Side-chain changes in a minibinder against a bacterial helix-turn-helix regulator

The starting design is a helical minibinder of 80 residues that lies with its first and third helices against a bacterial helix-turn-helix transcriptional regulator. All structures and binding effects described here are computed, and so are plausible estimates rather than measurements.

Target sequence: MPPVNDSPPETVPLLDLSEVLDALSDETRRRILLRLMGADFCCSSFQDLGPKTRLTYHFARLQHSGLIRVTKSGRRRILSLRGEEVEDRFPGVLRSVLESMTDADAAPTREARPATEI

Starting binder sequence: QPFKKIDYSGMSKEELKKAFVELNELFMENREELVKDDGFLETAESLLKELKKKGVPQNYIIGAKGLILSFKEAREKAAQ

Predicted structure:
């Protein structure tokens, strides 16, 4: 049974707008990033967002895009947001996307409430 | 015992930042218990209000809004 490539990603790629936008297109990845605003967490802190294999894919996509950094702390892998670097390179992009998720009008997709103007 | 509401009104910017990190970690470690507790939600909403009032950096405000969203989504899922 041949091993899958397990080289640790020690360097973070340069930020590219298209890669950042591609990473932001997925709802689960946006939820991961939202949790990382202001706090670092190990991978197990995201288990409620989906199966481990899908989360591992999402973490890899986020790391490849340069949006997150993965570091080891003892036996755990800690995810952190490259928030300052992303904001410096693309002002407002990440912040606006994540802020839109917290808007009360941004309820779960496919549900639209009739407007009641009073 | 229900989650006891915390009064953030006397806290400095730095105390509020620390309070957010602690509340966020508490939720992540105790999701099943805390999603049942209206006191936790009230506490998180109070913290968000104080973060905005004191002018804490935007990342903490967005993070606190994200905590409240995560709570509401987890509560909705648990009610099914």
């Amino acid at each position: 049974m041949p091993p899958v490539n397990d080289s640790p990603p020690e360097t973070v790629p340069l930020l590219d707008l298209s890669e950042v936008l591609d990473a932001l297109s997925d709802e689960t990845r946006r939820r991961i990033l939202l949790r990382l605003m202001g706090a670092d967490f190990c991978c197990s802190s995201f288990q409620d967002l989906g199966p481990k294999t899908r989360l591992t894919y999402h973490f890899a996509r986020l790391q490849h895009s340069g949006l997150i950094r993965v570091t080891k702390s003892g036996r755990r892998r800690i995810l952190s947001l490259r928030g300052e670097e992303v904001e410096d390179r693309f002002p407002g992009v990440l912040r606006s996307v994540l802020e839109s998720m917290t808007d009360a009008d941004a309820a779960p997709t496919r549900e639209a409430r009739p407007a009641t103007e009073i | 015992q229900p989650f006891k509401k915390i009064d953030y009104s006397g806290m400095s910017k730095e105390e509020l930042k620390k309070a957010f990190v602690e509340l966020n970690e508490l939720f992540m470690e105790n999701r099943e218990e805390l999603v049942k507790d209206d006191g936790f939600l009230e506490t998180a909403e109070s913290l968000l209000k104080e973060l905005k009032k004191k002018g804490v950096p935007q990342n903490y405000i967005i993070g606190a809004k994200g905590l409240i969203l995560s709570f509401k989504e987890a509560r909705e899922k648990a009610a099914q």

On binder helix 1, F20 rests against the target's loop residue G38, M28 lies against the target's R35 and F41, and R31 forms a salt bridge with the target's D48 while sitting near the like charge of R35. On binder helix 3, I62 is set among the target's M37, R95, L98 and E99. Around it, Q58 meets R95 and hydrogen-bonds to E99, N59 meets M37, and K65 lies along T102. Farther down this helix, binder E73 pairs with the target's own R31. Mutations always refer to the binder, and each mutant is made from and compared with the reference, the best design up to that point.

K65S gives a predicted loss. The lysine on helix 3 lies against the target's T102, and with serine in its place the binder can no longer be positioned reliably. Lysine has a long hydrocarbon stem beneath its charge, and serine is probably too short to cover the same surface.

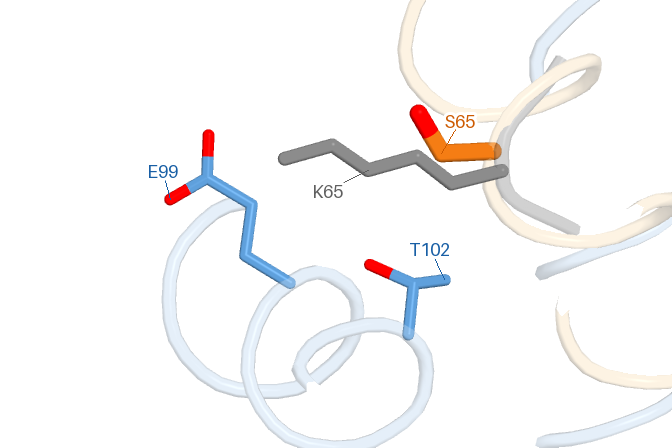
K65S beside target E99 and T102, with the old side chain in gray, the new one in orange and target residues in blue. Throughout, dashed lines are the polar contacts of just the one model drawn; only those that persist from model to model count as bonds in the text.

E25Q+M28E produces a predicted gain. Glutamate at position 28 keeps the methionine's contacts with the target's R35 and F41 and adds a salt bridge to R35, although it also comes near the negative D48. Position 25 remains peripheral, brushing F41 before the change and both A39 and F41 after it. The new charge pair is the likeliest explanation, but neither mutation is tested alone. This mutant becomes the reference, and in its model binder K65 also pairs with the target's D103.

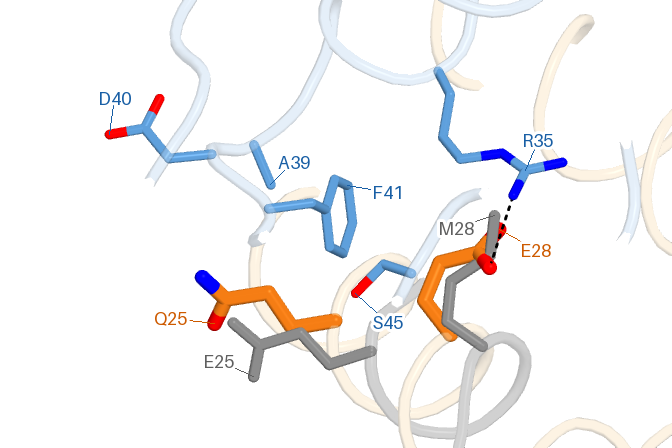
M28E and E25Q with target R35, A39, D40, F41 and S45.

For F20H+I62N+G66F+K77N the predicted loss is large, and no dependable binding arrangement emerges. In the reference, binder F20 covers the target's G38 and I62 fits against R95, L98 and E99, while G66 is only just within reach of L34 and T102, and K77 of D48. Making the two hydrophobic contacts more polar could be costly, as could forcing a ring into the space of a glycine, but these effects cannot be separated.

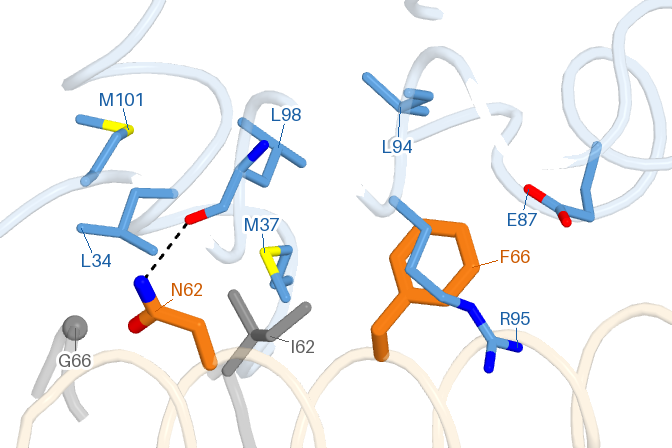
I62N and G66F with target L34, M37, E87, L94, R95, L98 and M101.

N24D+Q25E+I62N+G66A also brings a large predicted loss and leaves the binder's placement uncertain. Binder N24 and Q25 only skim the target's loop around A39 and F41, and G66 has little contact to lose. I62 is the one closely fitted residue changed. Asparagine is similar in size, but its amide needs hydrogen bonds that the target's L98 cannot supply, which makes it a reasonable suspect.

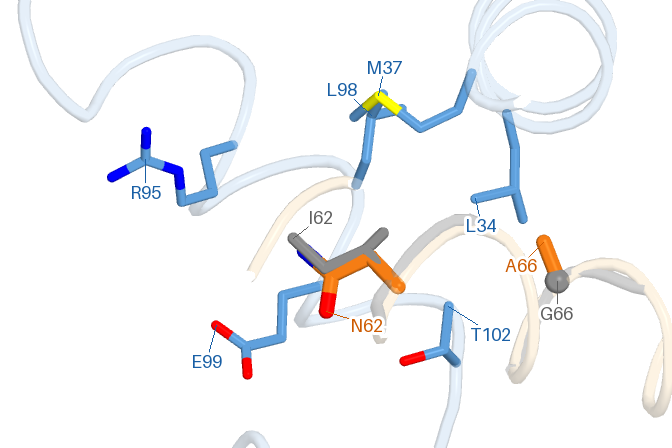
I62N and G66A laid onto the reference pose, with target L34, M37, R95, L98, E99 and T102.

A large predicted loss follows E28S+I62D, for which the model settles on no trustworthy complex. Serine at position 28 lacks the length and charge that glutamate offers the target's R35. Aspartate at position 62 would bring a negative charge up to the target's L98 and E99, and the neighboring R95 evidently does not rescue the mutant. Either mutation could account for the result.

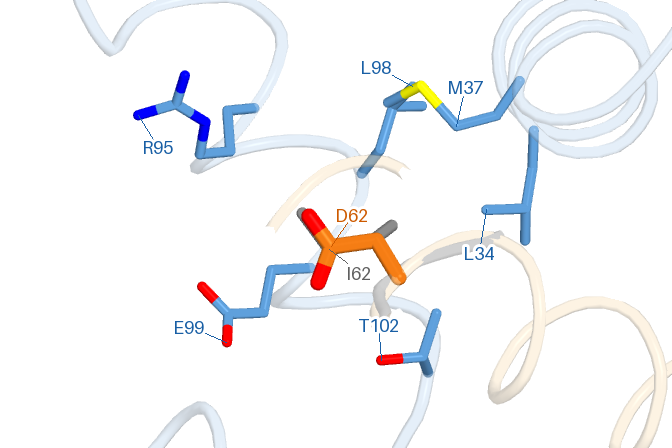
I62D laid onto the reference pose, with target L34, M37, R95, L98, E99 and T102.

R31W, on its own, causes a large predicted loss. The binder's arginine lies against the target's D48 and forms a salt bridge with it, whereas the tryptophan mutant has no well-defined position on the target. Removing the arginine ends its proximity to the positive R35, but that relief appears to count for less than the lost pairing. The bulk of the rigid ring may add to the cost.

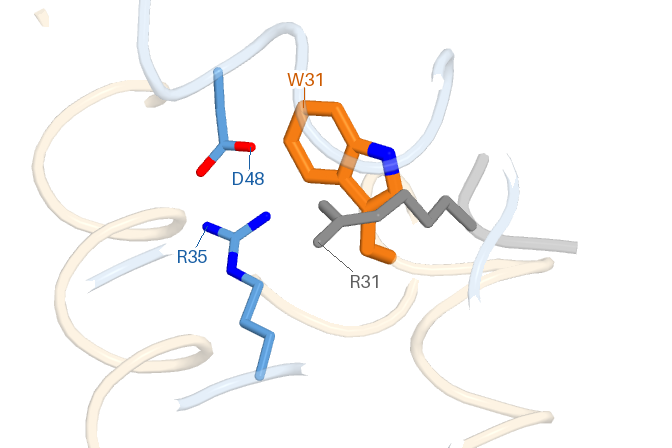
R31W with target R35 and D48.

With F20L+R31M+E73D+K77R, predicted binding again suffers a large loss. Here the complex can still be inspected. Binder L20 has no lasting contact where phenylalanine covered G38, M31 merely grazes the target's R35 and D48, and the unchanged I62 loses its close fit to L98. D73 keeps the salt bridge to the target's R31, and R77 stays as marginal as the lysine it replaces. The visible damage thus lies mainly with the helix 1 mutations, and it includes the loss of the D48 salt bridge to a side chain that is long and flexible but uncharged.

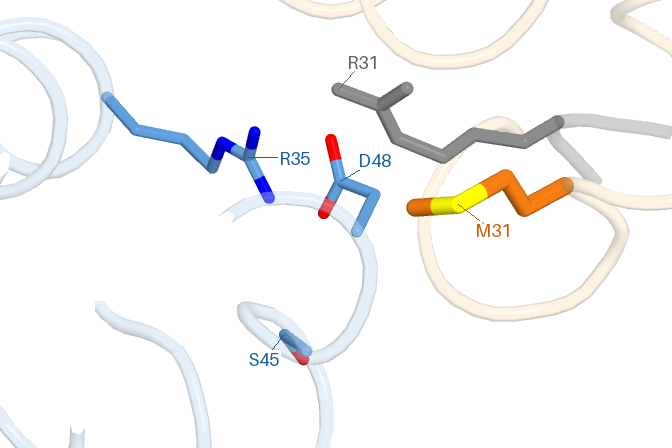
R31M with target R35, S45 and D48.

E28R+I62V+K65L+K77V results in a large predicted loss, with no reliable structure for the complex. Reversing the charge at binder position 28 would set an arginine against the target's R35. Valine shortens the side chain that reaches L98, and leucine at position 65 cannot pair with D103. Since K77 is hardly in contact, these other changes are the more plausible causes.

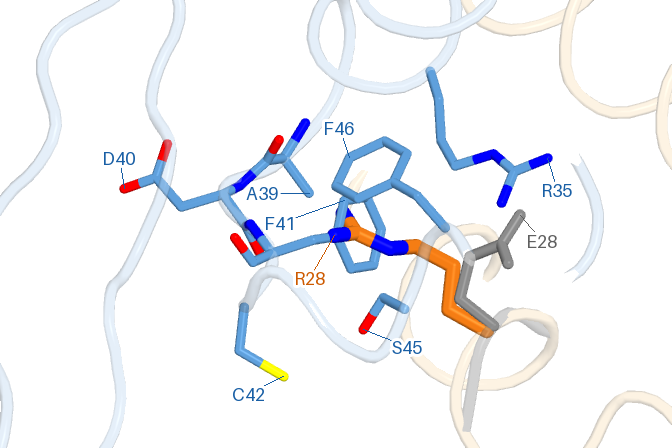
E28R laid onto the reference pose, with target R35, A39, D40, F41, C42, S45 and F46.

The outcome of V21I+Q25K+N59F+L69F is a large predicted loss. Yet several contacts grow. Binder F59 spreads across the target's M37, G83, E87 and L94, where asparagine only brushed M37. F69 presses on L34, where leucine lightly touched the target's R31, L34 and M101, and binder K65 gains a salt bridge with E99. I21 and K25 remain at the margins, near G38 and F41. These contacts do not explain the loss, and they show that covering more of the target need not improve a prediction.

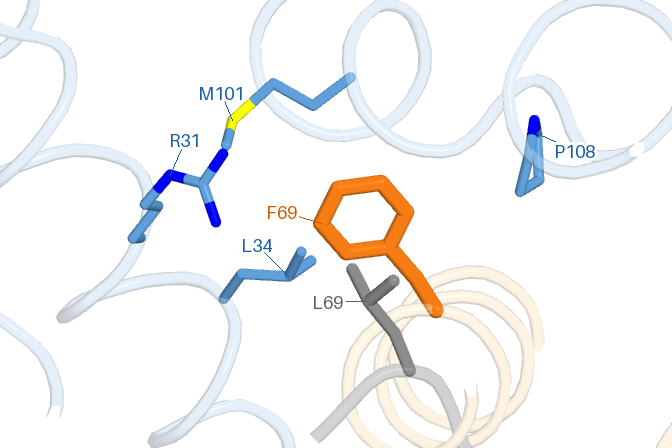
L69F with target R31, L34, M101 and P108.

N24Y+R31W+K65N+K77H leads to a large predicted loss, and the binder's position is unresolved. The mutant gives up the side chains that pair with the target's D48 and D103, and places a tyrosine where binder N24 skirts R35, G38, A39 and F41. Because R31W alone is enough for a loss of this size, little can be learned about its companions.

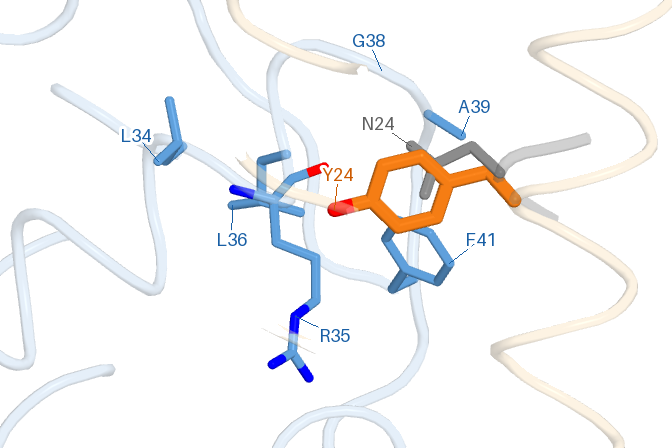
N24Y with target L34, R35, L36, G38, A39 and F41.

K65S+L69V likewise registers a large predicted loss and yields no credible docked structure. Both mutations shorten side chains on the same face of helix 3, where K65 meets the target's T102 and D103 and L69 lies loosely over its R31, L34 and M101. The loss is greater than for K65S alone, but the reference has changed in between, so the difference cannot simply be assigned to valine.

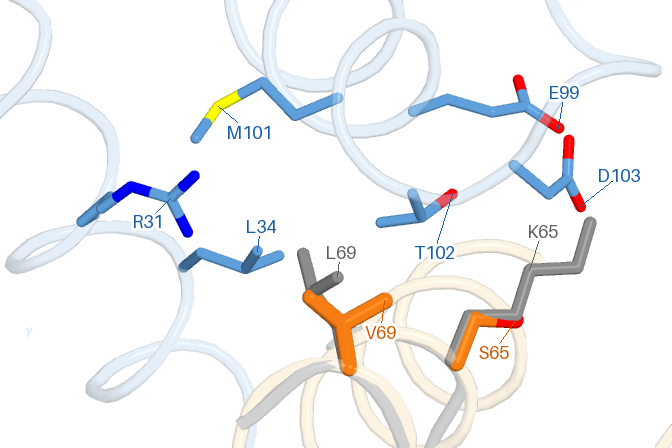
L69V and K65S laid onto the reference pose, with target R31, L34, E99, M101, T102 and D103.

For E28Q+R31Y+I62E+E73L, the prediction is a large loss, without a dependable placement. The binder gives up the charges that pair with the target's R35, D48 and R31, and its hydrophobic I62 becomes an acid beside the target's E99. The result is consistent with a need for complementary charges, although it cannot rank them.

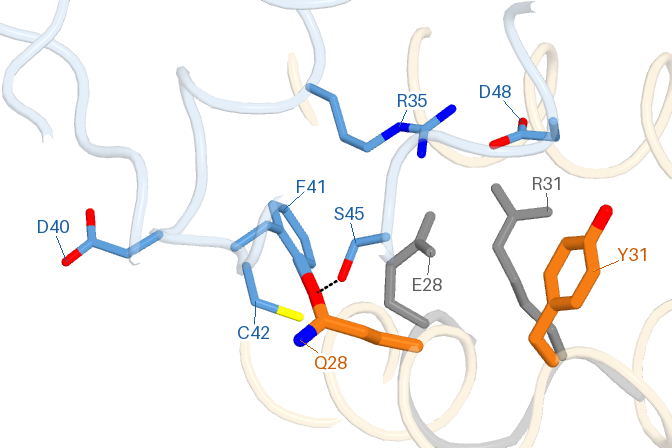
E28Q and R31Y with target R35, D40, F41, C42, S45 and D48.

The single mutation Q25L incurs a large predicted loss. Binder Q25 makes only glancing contact with the target's A39 and F41, but with leucine the binder shifts on the target and position 25 has no consistent partner. So slight an original contact does not explain the size of the effect. One possibility is that an exposed hydrophobic group favors a different, poorer arrangement.

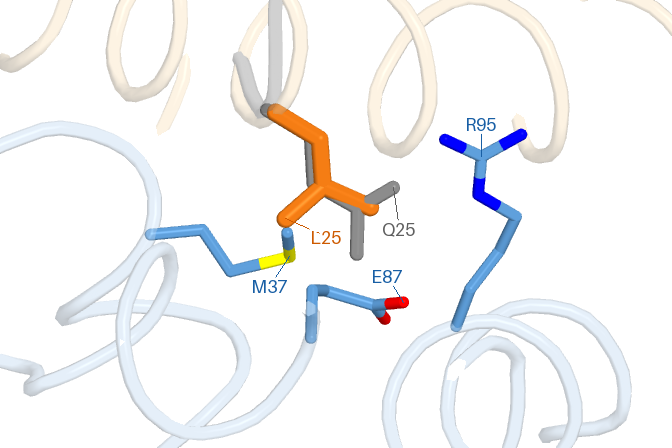
Q25L with the old binder laid onto the new pose, showing target M37, E87 and R95.

R31A+L69M comes out as a large predicted loss, and the complex is again poorly defined. Alanine cannot reach the target's D48, while methionine replaces a leucine only loosely in touch with the target's R31, L34 and M101. Every replacement of binder R31, whether small, flexible or aromatic, has accompanied a large loss. This points to the missing positive charge more than to size, although only tryptophan is tested alone.

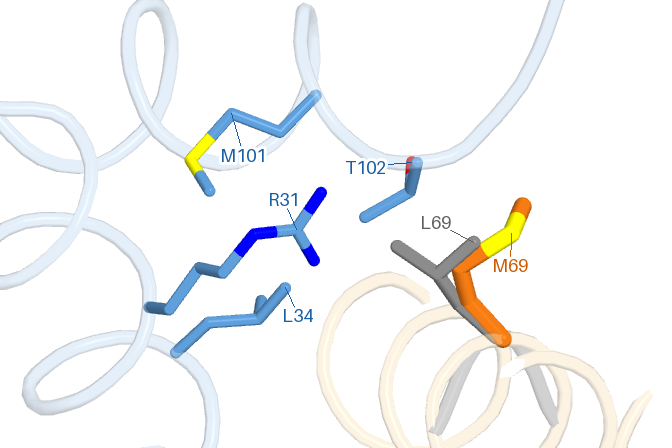
L69M laid onto the reference pose, with target R31, L34, M101 and T102.

F20W yields a predicted loss. Tryptophan keeps the phenylalanine's contact with the target's G38 and extends it to M37, so the contacts offer no clear reason. Glycine leaves the loop backbone exposed, and the larger ring may simply sit less well against it.

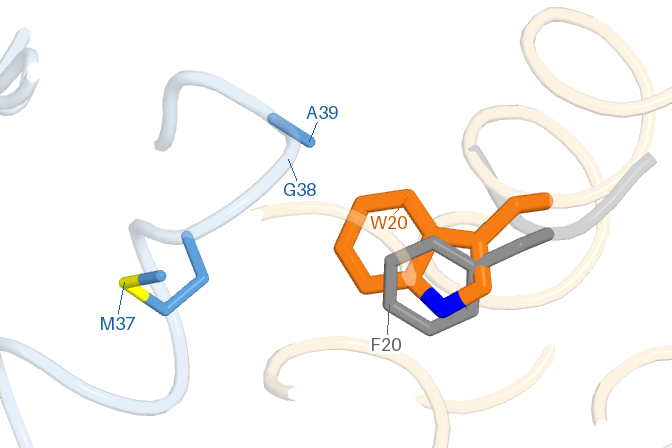
F20W with target M37, G38 and A39.

S70F produces a large predicted gain. The serine on helix 3 scarcely reaches the target's R35, whereas phenylalanine lies against the target's R31, L34 and R35. The ring presumably fills an empty space, lined by the leucine and the hydrocarbon stems of the arginines. Elsewhere, binder Q25 settles against F41, Y60 meets G38, and K65 forms a salt bridge with E99, suggesting that the whole binder seats more closely. The gain belongs to this one mutation, and the mutant becomes the reference.

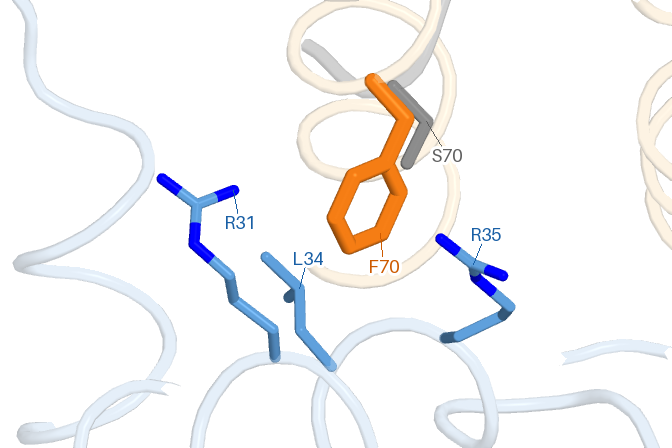
S70F with target R31, L34 and R35.

N24S+V35A+E45Q+F71Y gives a predicted gain. Binder N24, which by now rests against the target's F41, becomes a serine that only brushes A39 and F41. Binder positions 35, 45 and 71 have no persistent contact with the target before or after. Binder N59 moves against M37, while F70 loses its close contact with the target's R31. The contacts do not account for the improvement, which may arise within the binder itself. All four mutations are carried into the new reference.

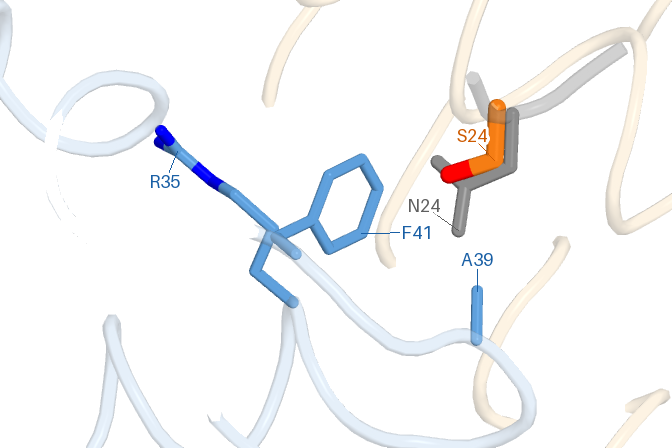
N24S with target R35, A39 and F41.

F20I+N59D leaves predicted binding essentially unchanged. Binder D59 stays against the target's M37 and adds a salt bridge to R95, but I20 only grazes G38. Binder Y60 also withdraws from G38, while Q25 gains contact with A39. The new charge pair may offset the thinner coverage of the loop, or both changes may matter little. The reference is retained.

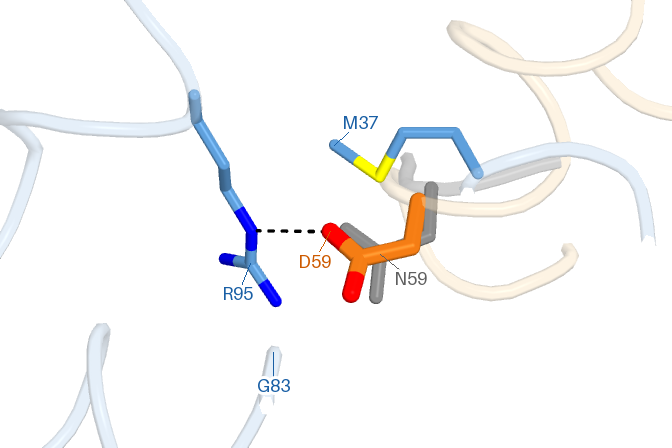
N59D with target M37, G83 and R95.

The best design overall therefore carries N24S+E25Q+M28E+V35A+E45Q+S70F+F71Y. It shows a large predicted gain over the start, and its interface is modelled with confidence.

Final binder sequence: QPFKKIDYSGMSKEELKKAFVELSQLFEENREELAKDDGFLETAQSLLKELKKKGVPQNYIIGAKGLILFYKEAREKAAQ

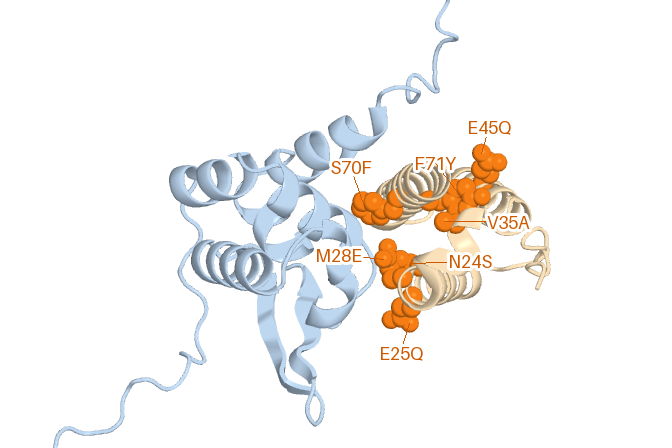
The final complex, with the target in pale blue, the binder in pale orange and side chains that differ from the start as orange spheres.

Against this target, the predictions favor hydrophobic contacts on helix 3 supported by matching charges. The clearest gain comes from phenylalanine at binder position 70, against the target's L34 and R35. Isoleucine is favored at position 62, among the target's M37, R95, L98 and E99, although its replacements are all tested alongside other mutations. Single mutations support keeping arginine at position 31 for the target's D48 and lysine at position 65 for its E99 and T102. Glutamate at position 28, facing R35, and an acid at position 73, facing the target's R31, complete the charge pattern on less direct evidence. Along the target's loop, the predictions prefer phenylalanine to tryptophan at position 20, over G38, and glutamine to leucine at position 25, beside F41. They disfavor removing the paired charges, shortening position 65, making position 62 polar, and adding bulk where there is no evident space to fill.